# Antibody side chains against an ACT domain-containing protein

The target was an ACT domain-containing protein from a Gemmatimonadota bacterium.

Target sequence: MSVPMAYALSLHVDQDLLALGRAIGELRRRNLKVSAITLGPGADAGQARLTVIVDADEGTVEMAMRKLLKVSGVRGAMRELQ

Starting antibody Fv, numbered sequentially along each chain: VH: QVQLQESGPGLVKPSETLSLTCTVSGGSKNFRYQSWGWIRQPPGKGLEWIGSIRVLRGTYYNPSLKSRVTISVDTSKNQFSLKMNSMTAADTAVYYCARINYVLLLGDEPTPEPVFRYWGQGTLVTVSS VL: QSALTQPPSVSGAPGQRVAISCTGSSANPLGDAFVHWYQQLPRTAPKLLIYGGSFRLSGVPDRFSGSQSGTSASLVITGLQPEDEADYFCQSSDLSTNSQVFGTGTKVTVL

Folding the sequences together gives this model.
């Protein structure tokens, strides 16, 4: 039924180490298989883009996105099947 | 990386059926799990969404076109297709295929929203007698 | 069905600021979903610039910014450049039907 695939998750996070740490911590708590993490400038001042390549099925990725949005400082997420 | 290419006839007679195919190459090897869309643009005018397919979830159509549109997928050929019946001059447009990404944003009850991330180059379809 | 309303055209000199509005109609009011923005250079396909009202895609210059409030959204280009001359479209969803609606389009002219 569920097939693991590589997804790029692009997260929009407040530009501070606590917000970034909380986002990475949530990925860790989910035990997601992560192959890459990239940090870049965000859309607005005070924001960053955190891009994470995860190996999981679509349902697991959707749940992870919903949990990440509940983390203080996470504003939005886009997923792209690789 | 991912490349989409529309193909089909450039000229269709009134009342006949348009058939277009989008061939997908490069990028992801997971064609059957992606989401796909068709969008058209009459010359000099704006974009109109025709429909979208999420292979394991269903097909969604513009309500104004729904009665005469079918979108289908051939996973063995990495292709998806548009069929539009009863063509008229008003259907003359550039037709685009696109691949869809999903975004999830803060809100009371957030729902994933589609965006058209990758587009084909478009193909002009003229409806003329 | 109905398109989202955008001004037909806006213009500015290089280095200036232009703004493009995207508003719902009585048939398609904004406020249930976010607005996404596309740039269409002459004789090319549209490309996604901004999603979720304000989030720039990687590689999009920071002179492009978006915002969304209530029944309207806005795309702003500061430091206008000649290569910004293009058509710009907003897009949003009717979440109850999974329908996609594009704006009427705005031609940006660089003077």
């Amino acid at each position: 039924m569920s097939v693991p695939m590589a997804y790029a998750l692009s997260l929009h996070v407040d530009q501070d180490l606590l917000a970034l740490g909380r986002a990475i911590g949530e990925l860790r708590r989910r035990n997601l298989k992560v192959s890459a993490i990239t940090l870049g400038p965000g859309a607005d001042a005070g924001q960053a883009r955190l891009t994470v390549i995860v190996d999981a099925d679509e349902g697991t990725v959707e749940m992870a996105m919903r949990k990440l949005l509940k983390v203080s400082g996470v504003r939005g997420a886009m997923r792209e099947l690789q | 990386q991912v490349q989409l290419q529309e193909s089909g006839p450039g000229l269709v007679k009134p009342s006949e059926t348009l058939s277009l195919t989008c061939t997908v190459s490069g990028g992801s090897k997971n064609f059957r799990y992606q989401s796909w869309g068709w969008i058209r643009q009459p010359p000099g005018k704006g974009l109109e969404w025709i429909g979208s397919i999420r292979v394991l979830r269903g097909t969604y159509y513009n309500p104004s076109l729904k009665s005469r549109v079918t979108i289908s997928v051939d996973t063995s050929k990495n292709q998806f297709s548009l069929k539009m019946n009863s063509m008229t001059a008003a259907d003359t447009a550039v037709y685009y295929c696109a691949r869809i990404n999903y975004v999830l944003l803060l809100g009371d009850e957030p729902t994933p929203e589609p965006v058209f991330r990758y587009w084909g180059q478009g193909t002009l379809v003229t409806v003329s007698s | 069905q109905s398109a989202l309303t955008q001004p037909p055209s806006v213009s500015g000199a290089p280095g200036q600021r232009v703004a493009i509005s995207c508003t719902g109609s009585s048939a398609n009011p904004l406020g249930d979903a976010f607005v996404h923005w596309y740039q269409q250079l002459p004789r090319t396909a549209p490309k996604l610039l901004i999603y979720g009202g304000s989030f720039r895609l990687s590689g999009v210059p920071d002179r492009f910014s978006g915002s969304q409030s209530g029944t309207s959204a806005s795309l702003v280009i500061t430091g206008l450049q000649p290569e910004d001359e293009a058509d710009y479209f907003c897009q949003s969803s009717d979440l109850s039907t999974n329908s996609q609606v594009f704006g009427t389009g705005t031609k940006v002219t660089v003077l």

All structures and binding effects here were computed rather than measured, and may be mistaken.

## CDR-H3 and its neighbors

Trial 1 combined heavy-chain Y102M and L106I with light-chain F55L. Y102 and L106, in CDR-H3, had packed against target R79 and R75 respectively, each also forming a backbone hydrogen bond with its partner. F55, in CDR-L2, had touched target H12 and R75.

With these swaps, the binder likely ranked far below the parent, here the starting design, which was retained. M102 kept its contacts, but I106 lost its backbone bond and L55 lost R75. A looser hold on that target strand was a plausible cause.

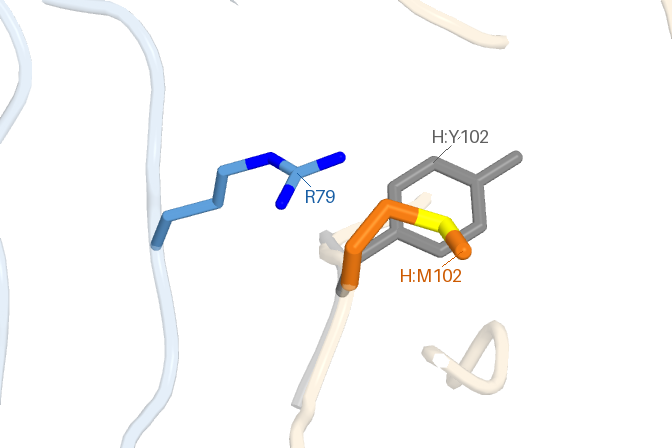
Heavy-chain Y102M beside target R79, with the old side chain gray, the new one orange and target residues blue. Each close-up shows one of several predicted models, with close polar atoms joined by dashes; the description keeps to bonds found in a majority of the models.

Trial 2 made heavy-chain Q34A, S35Y and Y102F. In CDR-H1, Q34 had packed on target L81 and bonded to its backbone, while S35 had no steady contact. Y102 lay against target R79.

Basically, the swaps pushed predicted binding upward, giving a new parent. F102 preserved both contacts with R79, suggesting the hydroxyl was dispensable. A34 withdrew from L81, and Y35 grazed target E58. Heavy-chain R99 took over the L81 contacts, while heavy-chain R117 replaced it in a salt bridge to target E80. No single swap could be credited.

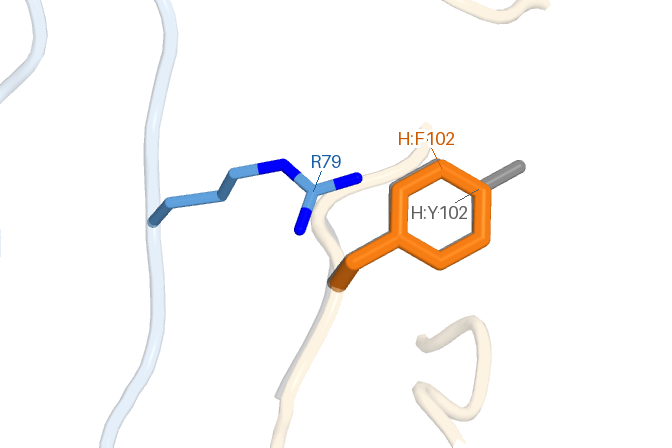
Heavy-chain Y102F beside target R79.

Trial 3 introduced heavy-chain P110N and P112L with light-chain S93T. The backbone of P110 had bonded to target R66, P112 had brushed target E62 and R66, and S93 had no steady contact.

Carrying these swaps, the modelled complex appeared more stable than the parent and replaced it. N110 kept the bond, and T93 stayed clear of the target. L112 packed on target E62 and M65, and heavy-chain E109 reached target L69. Fuller nonpolar coverage of this helix may have helped.

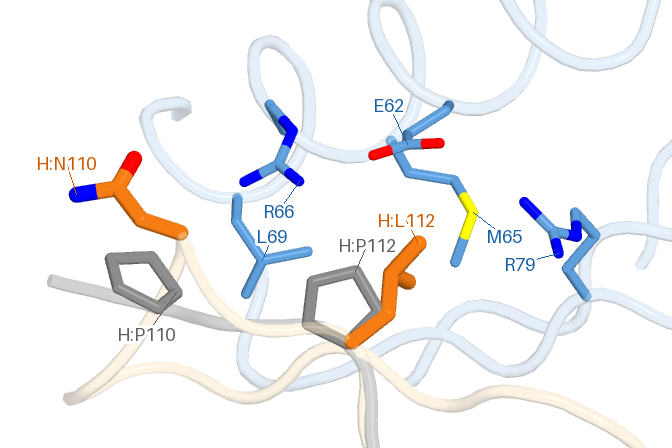
Heavy-chain P112L and P110N with target E62, M65, R66, L69 and R79.

Trial 4 made only heavy-chain L106M, where leucine had packed on target R75 and paired with its backbone.

With L106M, the binder likely ranked alongside the parent, which stayed. Methionine kept both interactions, apparently offering little that similarly sized leucine had not.

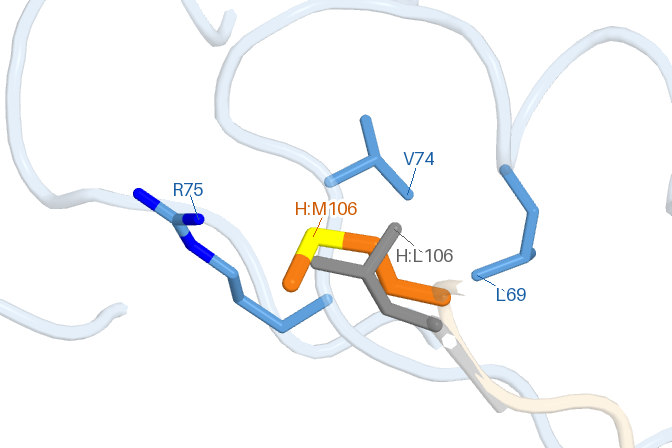
Heavy-chain L106M with target L69, V74 and R75.

## The target's sheet and the light chain

Trial 5 combined heavy-chain N101Y and Y118S with light-chain R56P. N101 and Y118 had both packed on and hydrogen-bonded to target E80, with N101 also touching target M78. R56 had bonded to target A43 and R49.

Basically, this set pushed predicted binding sharply downward and was dropped. No reliable bound arrangement emerged, so new contacts could not be read. Disturbing both E80 partners while removing the arginine's side chain and backbone NH may have cost too many hydrogen bonds.

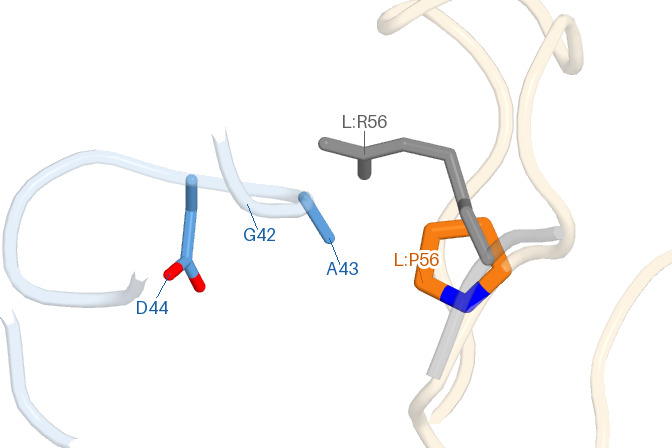
Light-chain R56P with target G42, A43 and D44.

Trial 6 made only heavy-chain L106A, again at the leucine lying against target R75.

Carrying L106A, the modelled complex appeared more stable than the parent and succeeded it. Alanine retained the packing and backbone bond. Light-chain Y51 gained a bond to the backbone of target A77, and light-chain R56 one to target H12, although the heavy-chain E109 contact and R117 salt bridge lapsed. A side chain smaller than leucine or methionine perhaps let the two antibody chains settle better against the sheet.

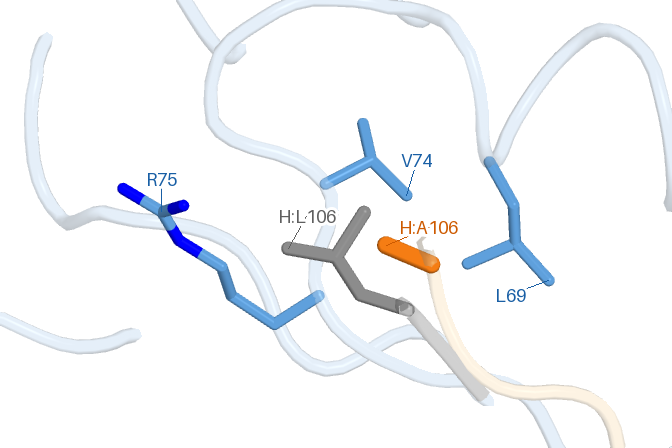
Heavy-chain L106A with target L69, V74 and R75.

Trial 7 made light-chain Y51S. This framework tyrosine had packed on target H12, A77 and M78 and hydrogen-bonded to the first two.

With Y51S, the binder likely ranked far below the parent, and tyrosine stayed. Serine only grazed M78, and light-chain F55 shifted toward the vacated surface, leaving target R75. Serine's hydroxyl was presumably of little use without a ring's reach and bulk.

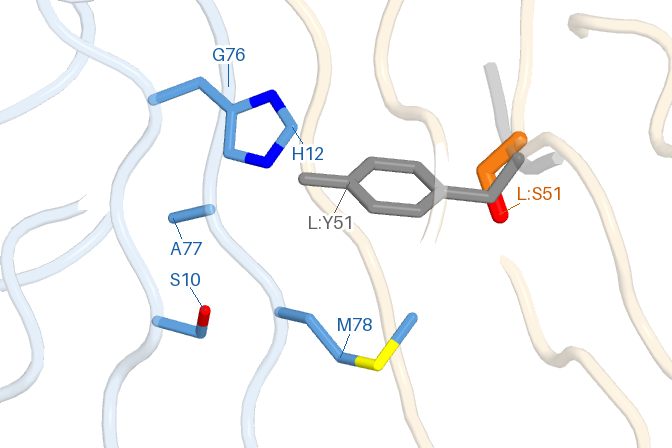
Light-chain Y51S with target S10, H12, G76, A77 and M78.

## The target's helix and adjoining strand

Trial 8 combined heavy-chain F102A, D108L and L112Y. F102 had covered target R79, D108 had no steady contact, and L112 had rested on target E62 and M65.

Basically, these swaps drove predicted binding far downward and were discarded. Y112 added a bond to the E62 backbone and packing on target R66, while L108 made no steady contact. A102 kept its backbone bond but uncovered R79, now near the like-charged heavy-chain R54. Light-chain Y51 also lost target A77. These losses may have outweighed the added helix contacts.

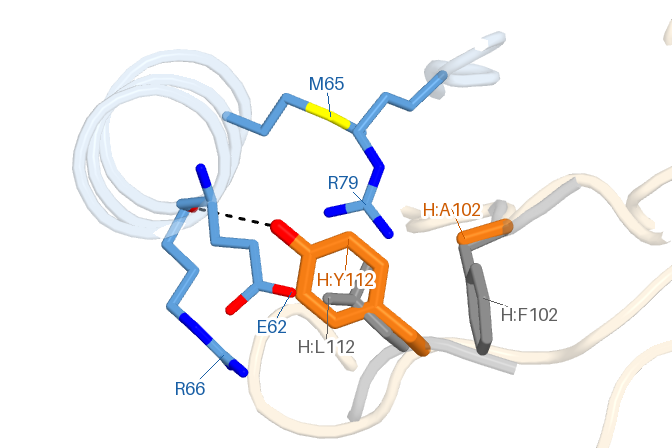
Heavy-chain L112Y and F102A with target E62, M65, R66 and R79.

Trial 9 made heavy-chain L104A. Leucine had packed on target M65, R66 and L69 and paired with the backbone of target A77.

Carrying L104A, the modelled complex appeared about as stable as the parent, which was kept. Alanine lost the packing but preserved the backbone bond. Heavy-chain E109 moved against target R66, L69 and K70, possibly compensating.

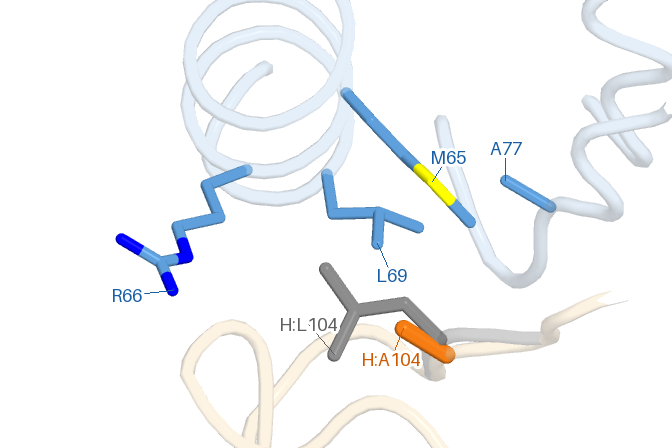
Heavy-chain L104A with target M65, R66, L69 and A77.

## The target's chain ends and the flanks of CDR-H3

Trial 10 combined heavy-chain N30I and A34Q with light-chain Q100E. N30 had packed on target L81 and bonded to the backbone of target Q82. A34 had skimmed L81, and Q100 had no steady contact.

With these swaps, the binder likely ranked far below the parent and was set aside. I30 packed on both residues but lost the hydrogen bond, which its nonpolar side chain could not supply. Q34 touched L81 without regaining its original bond, and E100 stayed away. These modest changes did not clearly explain so large a drop.

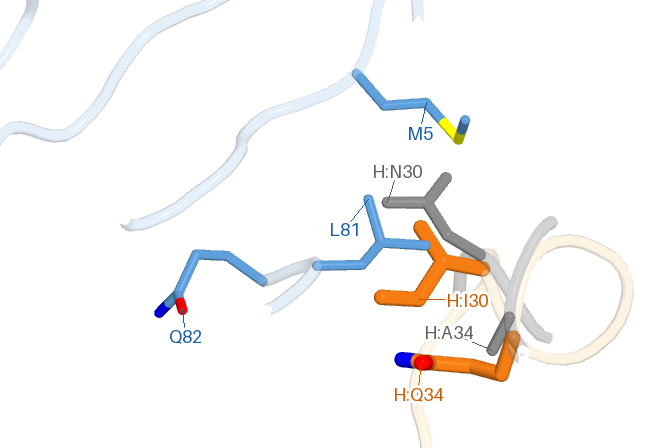
Heavy-chain N30I and A34Q with target M5, L81 and Q82.

Trial 11 made heavy-chain L105M and V115Y with light-chain S58Q. All three old residues had made only glancing contacts: L105 with target L69, R75 and G76, V115 with target M78, and S58 with target R49.

Basically, the set pushed predicted binding steeply downward, leaving the parent in place. The replacements touched just as lightly, but heavy-chain F102 lost both interactions with target R79, and heavy-chain N101 left M78. The swaps may have distorted CDR-H3 indirectly.

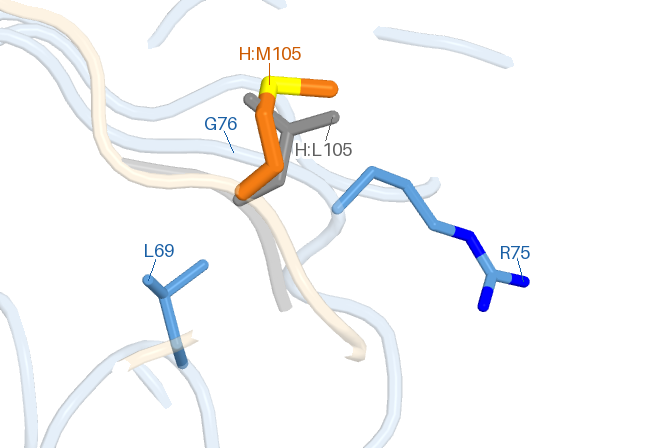
Heavy-chain L105M with target L69, R75 and G76.

Trial 12 made heavy-chain L104F, enlarging the leucine that had faced target M65, R66 and L69.

Carrying L104F, the modelled complex appeared less stable than the parent, so leucine remained. The ring kept the backbone bond to target A77 but traded R66 for target E62. Heavy-chain F102 and V103 lost their packing on target R79 and M78. Since alanine had been tolerated, excess bulk probably displaced these neighbors.

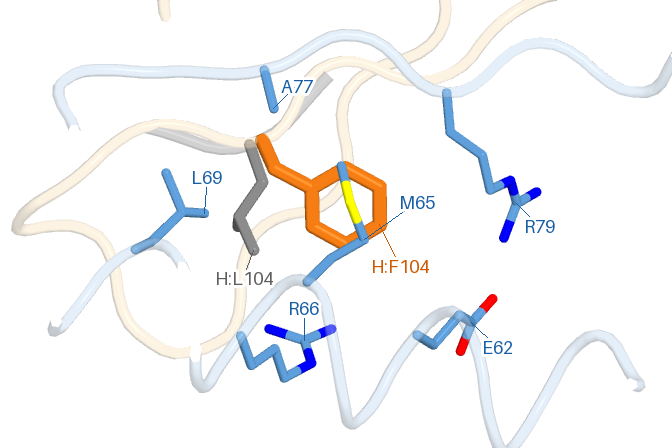
Heavy-chain L104F with target E62, M65, R66, L69, A77 and R79.

Trial 13 combined heavy-chain Y33L, D108Q and R117N. Y33 had covered target V3 and M5, D108 had no steady contact, and R117 had packed on target M78.

With these swaps, the binder likely ranked well below the parent and was not kept. L33 reached only M5, Q108 made no steady contact, and N117 barely met M78 and target E80. Heavy-chain N101 lost its bond to E80. Shorter side chains at 33 and 117 may have loosened the fit.

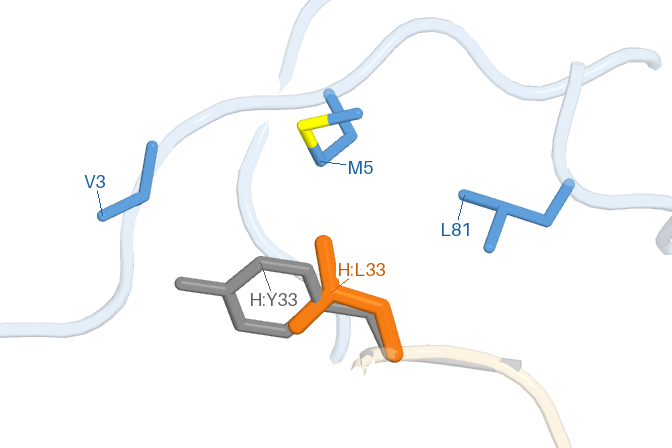
Heavy-chain Y33L with target V3, M5 and L81.

## The light-chain edge

Trial 14 combined heavy-chain N101E and D108S with light-chain Y51W. N101 had bonded to target E80 and touched target M78, D108 had no steady contact, and Y51 had spanned target H12, A77 and M78.

Basically, these swaps left predicted binding where it was, and the parent stayed. W51 lost tyrosine's hydrogen bonds but kept its packing and added target G76, suggesting that aromatic coverage mattered most. S108 remained out of contact. E101 put a negative charge beside E80, perhaps offset by its new bond to the backbone of target L81 and a restored salt bridge from heavy-chain R117 to E80.

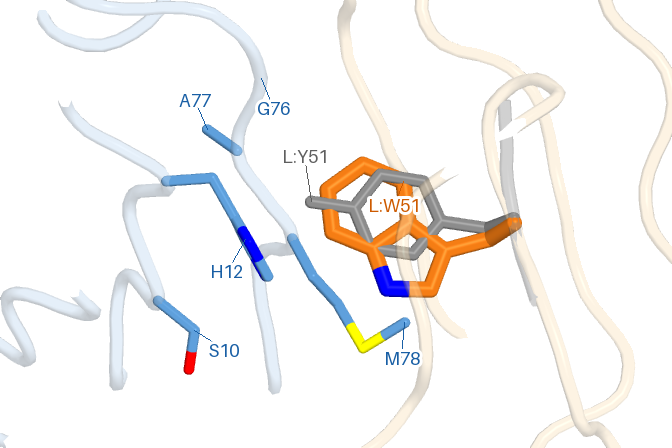
Light-chain Y51W with target S10, H12, G76, A77 and M78.

Trial 15 made heavy-chain L105Y and L112V with light-chain R56N. L105 had brushed target L69, R75 and G76, and L112 had packed on target E62 and M65. Besides bonding through its own backbone, R56 had bonded to target A43 and formed a salt bridge with target D44.

Carrying these swaps, the modelled complex appeared less stable than the parent, which was retained. Y105 still made only light contact, and V112 lost M65. N56 kept the bonds from its backbone but lost the A43 bond and the salt bridge. Reduced reach and the missing charge were plausible causes.

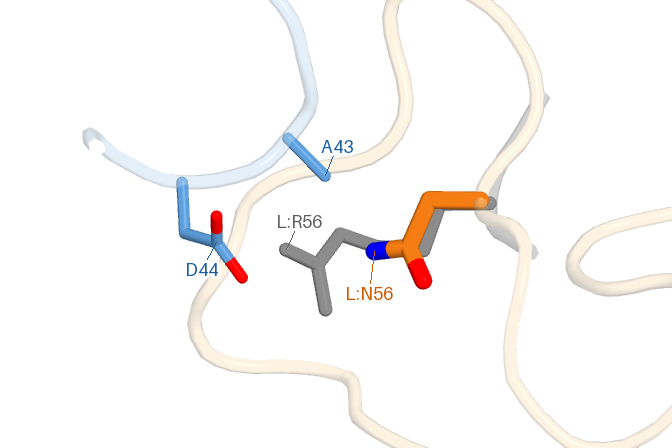
Light-chain R56N with target A43 and D44.

## What this target favors

The best design came from trial 6, and its predicted binding was far better than that of the starting antibody. It carried heavy-chain Q34A, S35Y, Y102F, L106A, P110N and P112L, with light-chain S93T.

Final sequence: VH: QVQLQESGPGLVKPSETLSLTCTVSGGSKNFRYAYWGWIRQPPGKGLEWIGSIRVLRGTYYNPSLKSRVTISVDTSKNQFSLKMNSMTAADTAVYYCARINFVLLAGDENTLEPVFRYWGQGTLVTVSS VL: QSALTQPPSVSGAPGQRVAISCTGSSANPLGDAFVHWYQQLPRTAPKLLIYGGSFRLSGVPDRFSGSQSGTSASLVITGLQPEDEADYFCQSTDLSTNSQVFGTGTKVTVL

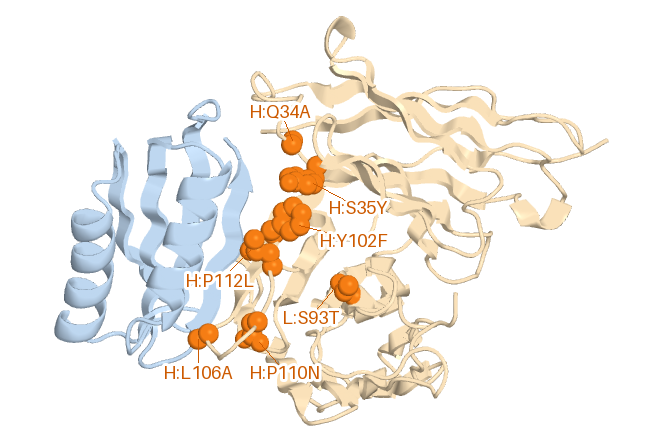
The final complex, with the target pale blue, the binder pale orange and side chains that differ from the start as orange spheres.

The predictions favored a CDR-H3 paired like an extra strand, with heavy-chain 102, 104 and 106 bonding to the backbones of target R79, A77 and R75. Single swaps supported a small residue at heavy-chain 106, leucine or alanine at heavy-chain 104, and a large ring at light-chain 51 over target H12, A77 and M78.

Less directly, they favored a heavy-chain ring at 102 against target R79, leucine at 112 on the helix, tyrosine at 33 over target V3 and M5, and hydrogen-bond donors at 101 and 118 for target E80. Arginines suited the acidic spots, with heavy-chain R54 and R57 at target E58 and light-chain R56 at target D44.

The predictions argued against shrinking light-chain 51 to serine, crowding heavy-chain 104, or adding contacts at the expense of the fit along the target's strand from R75 to L81.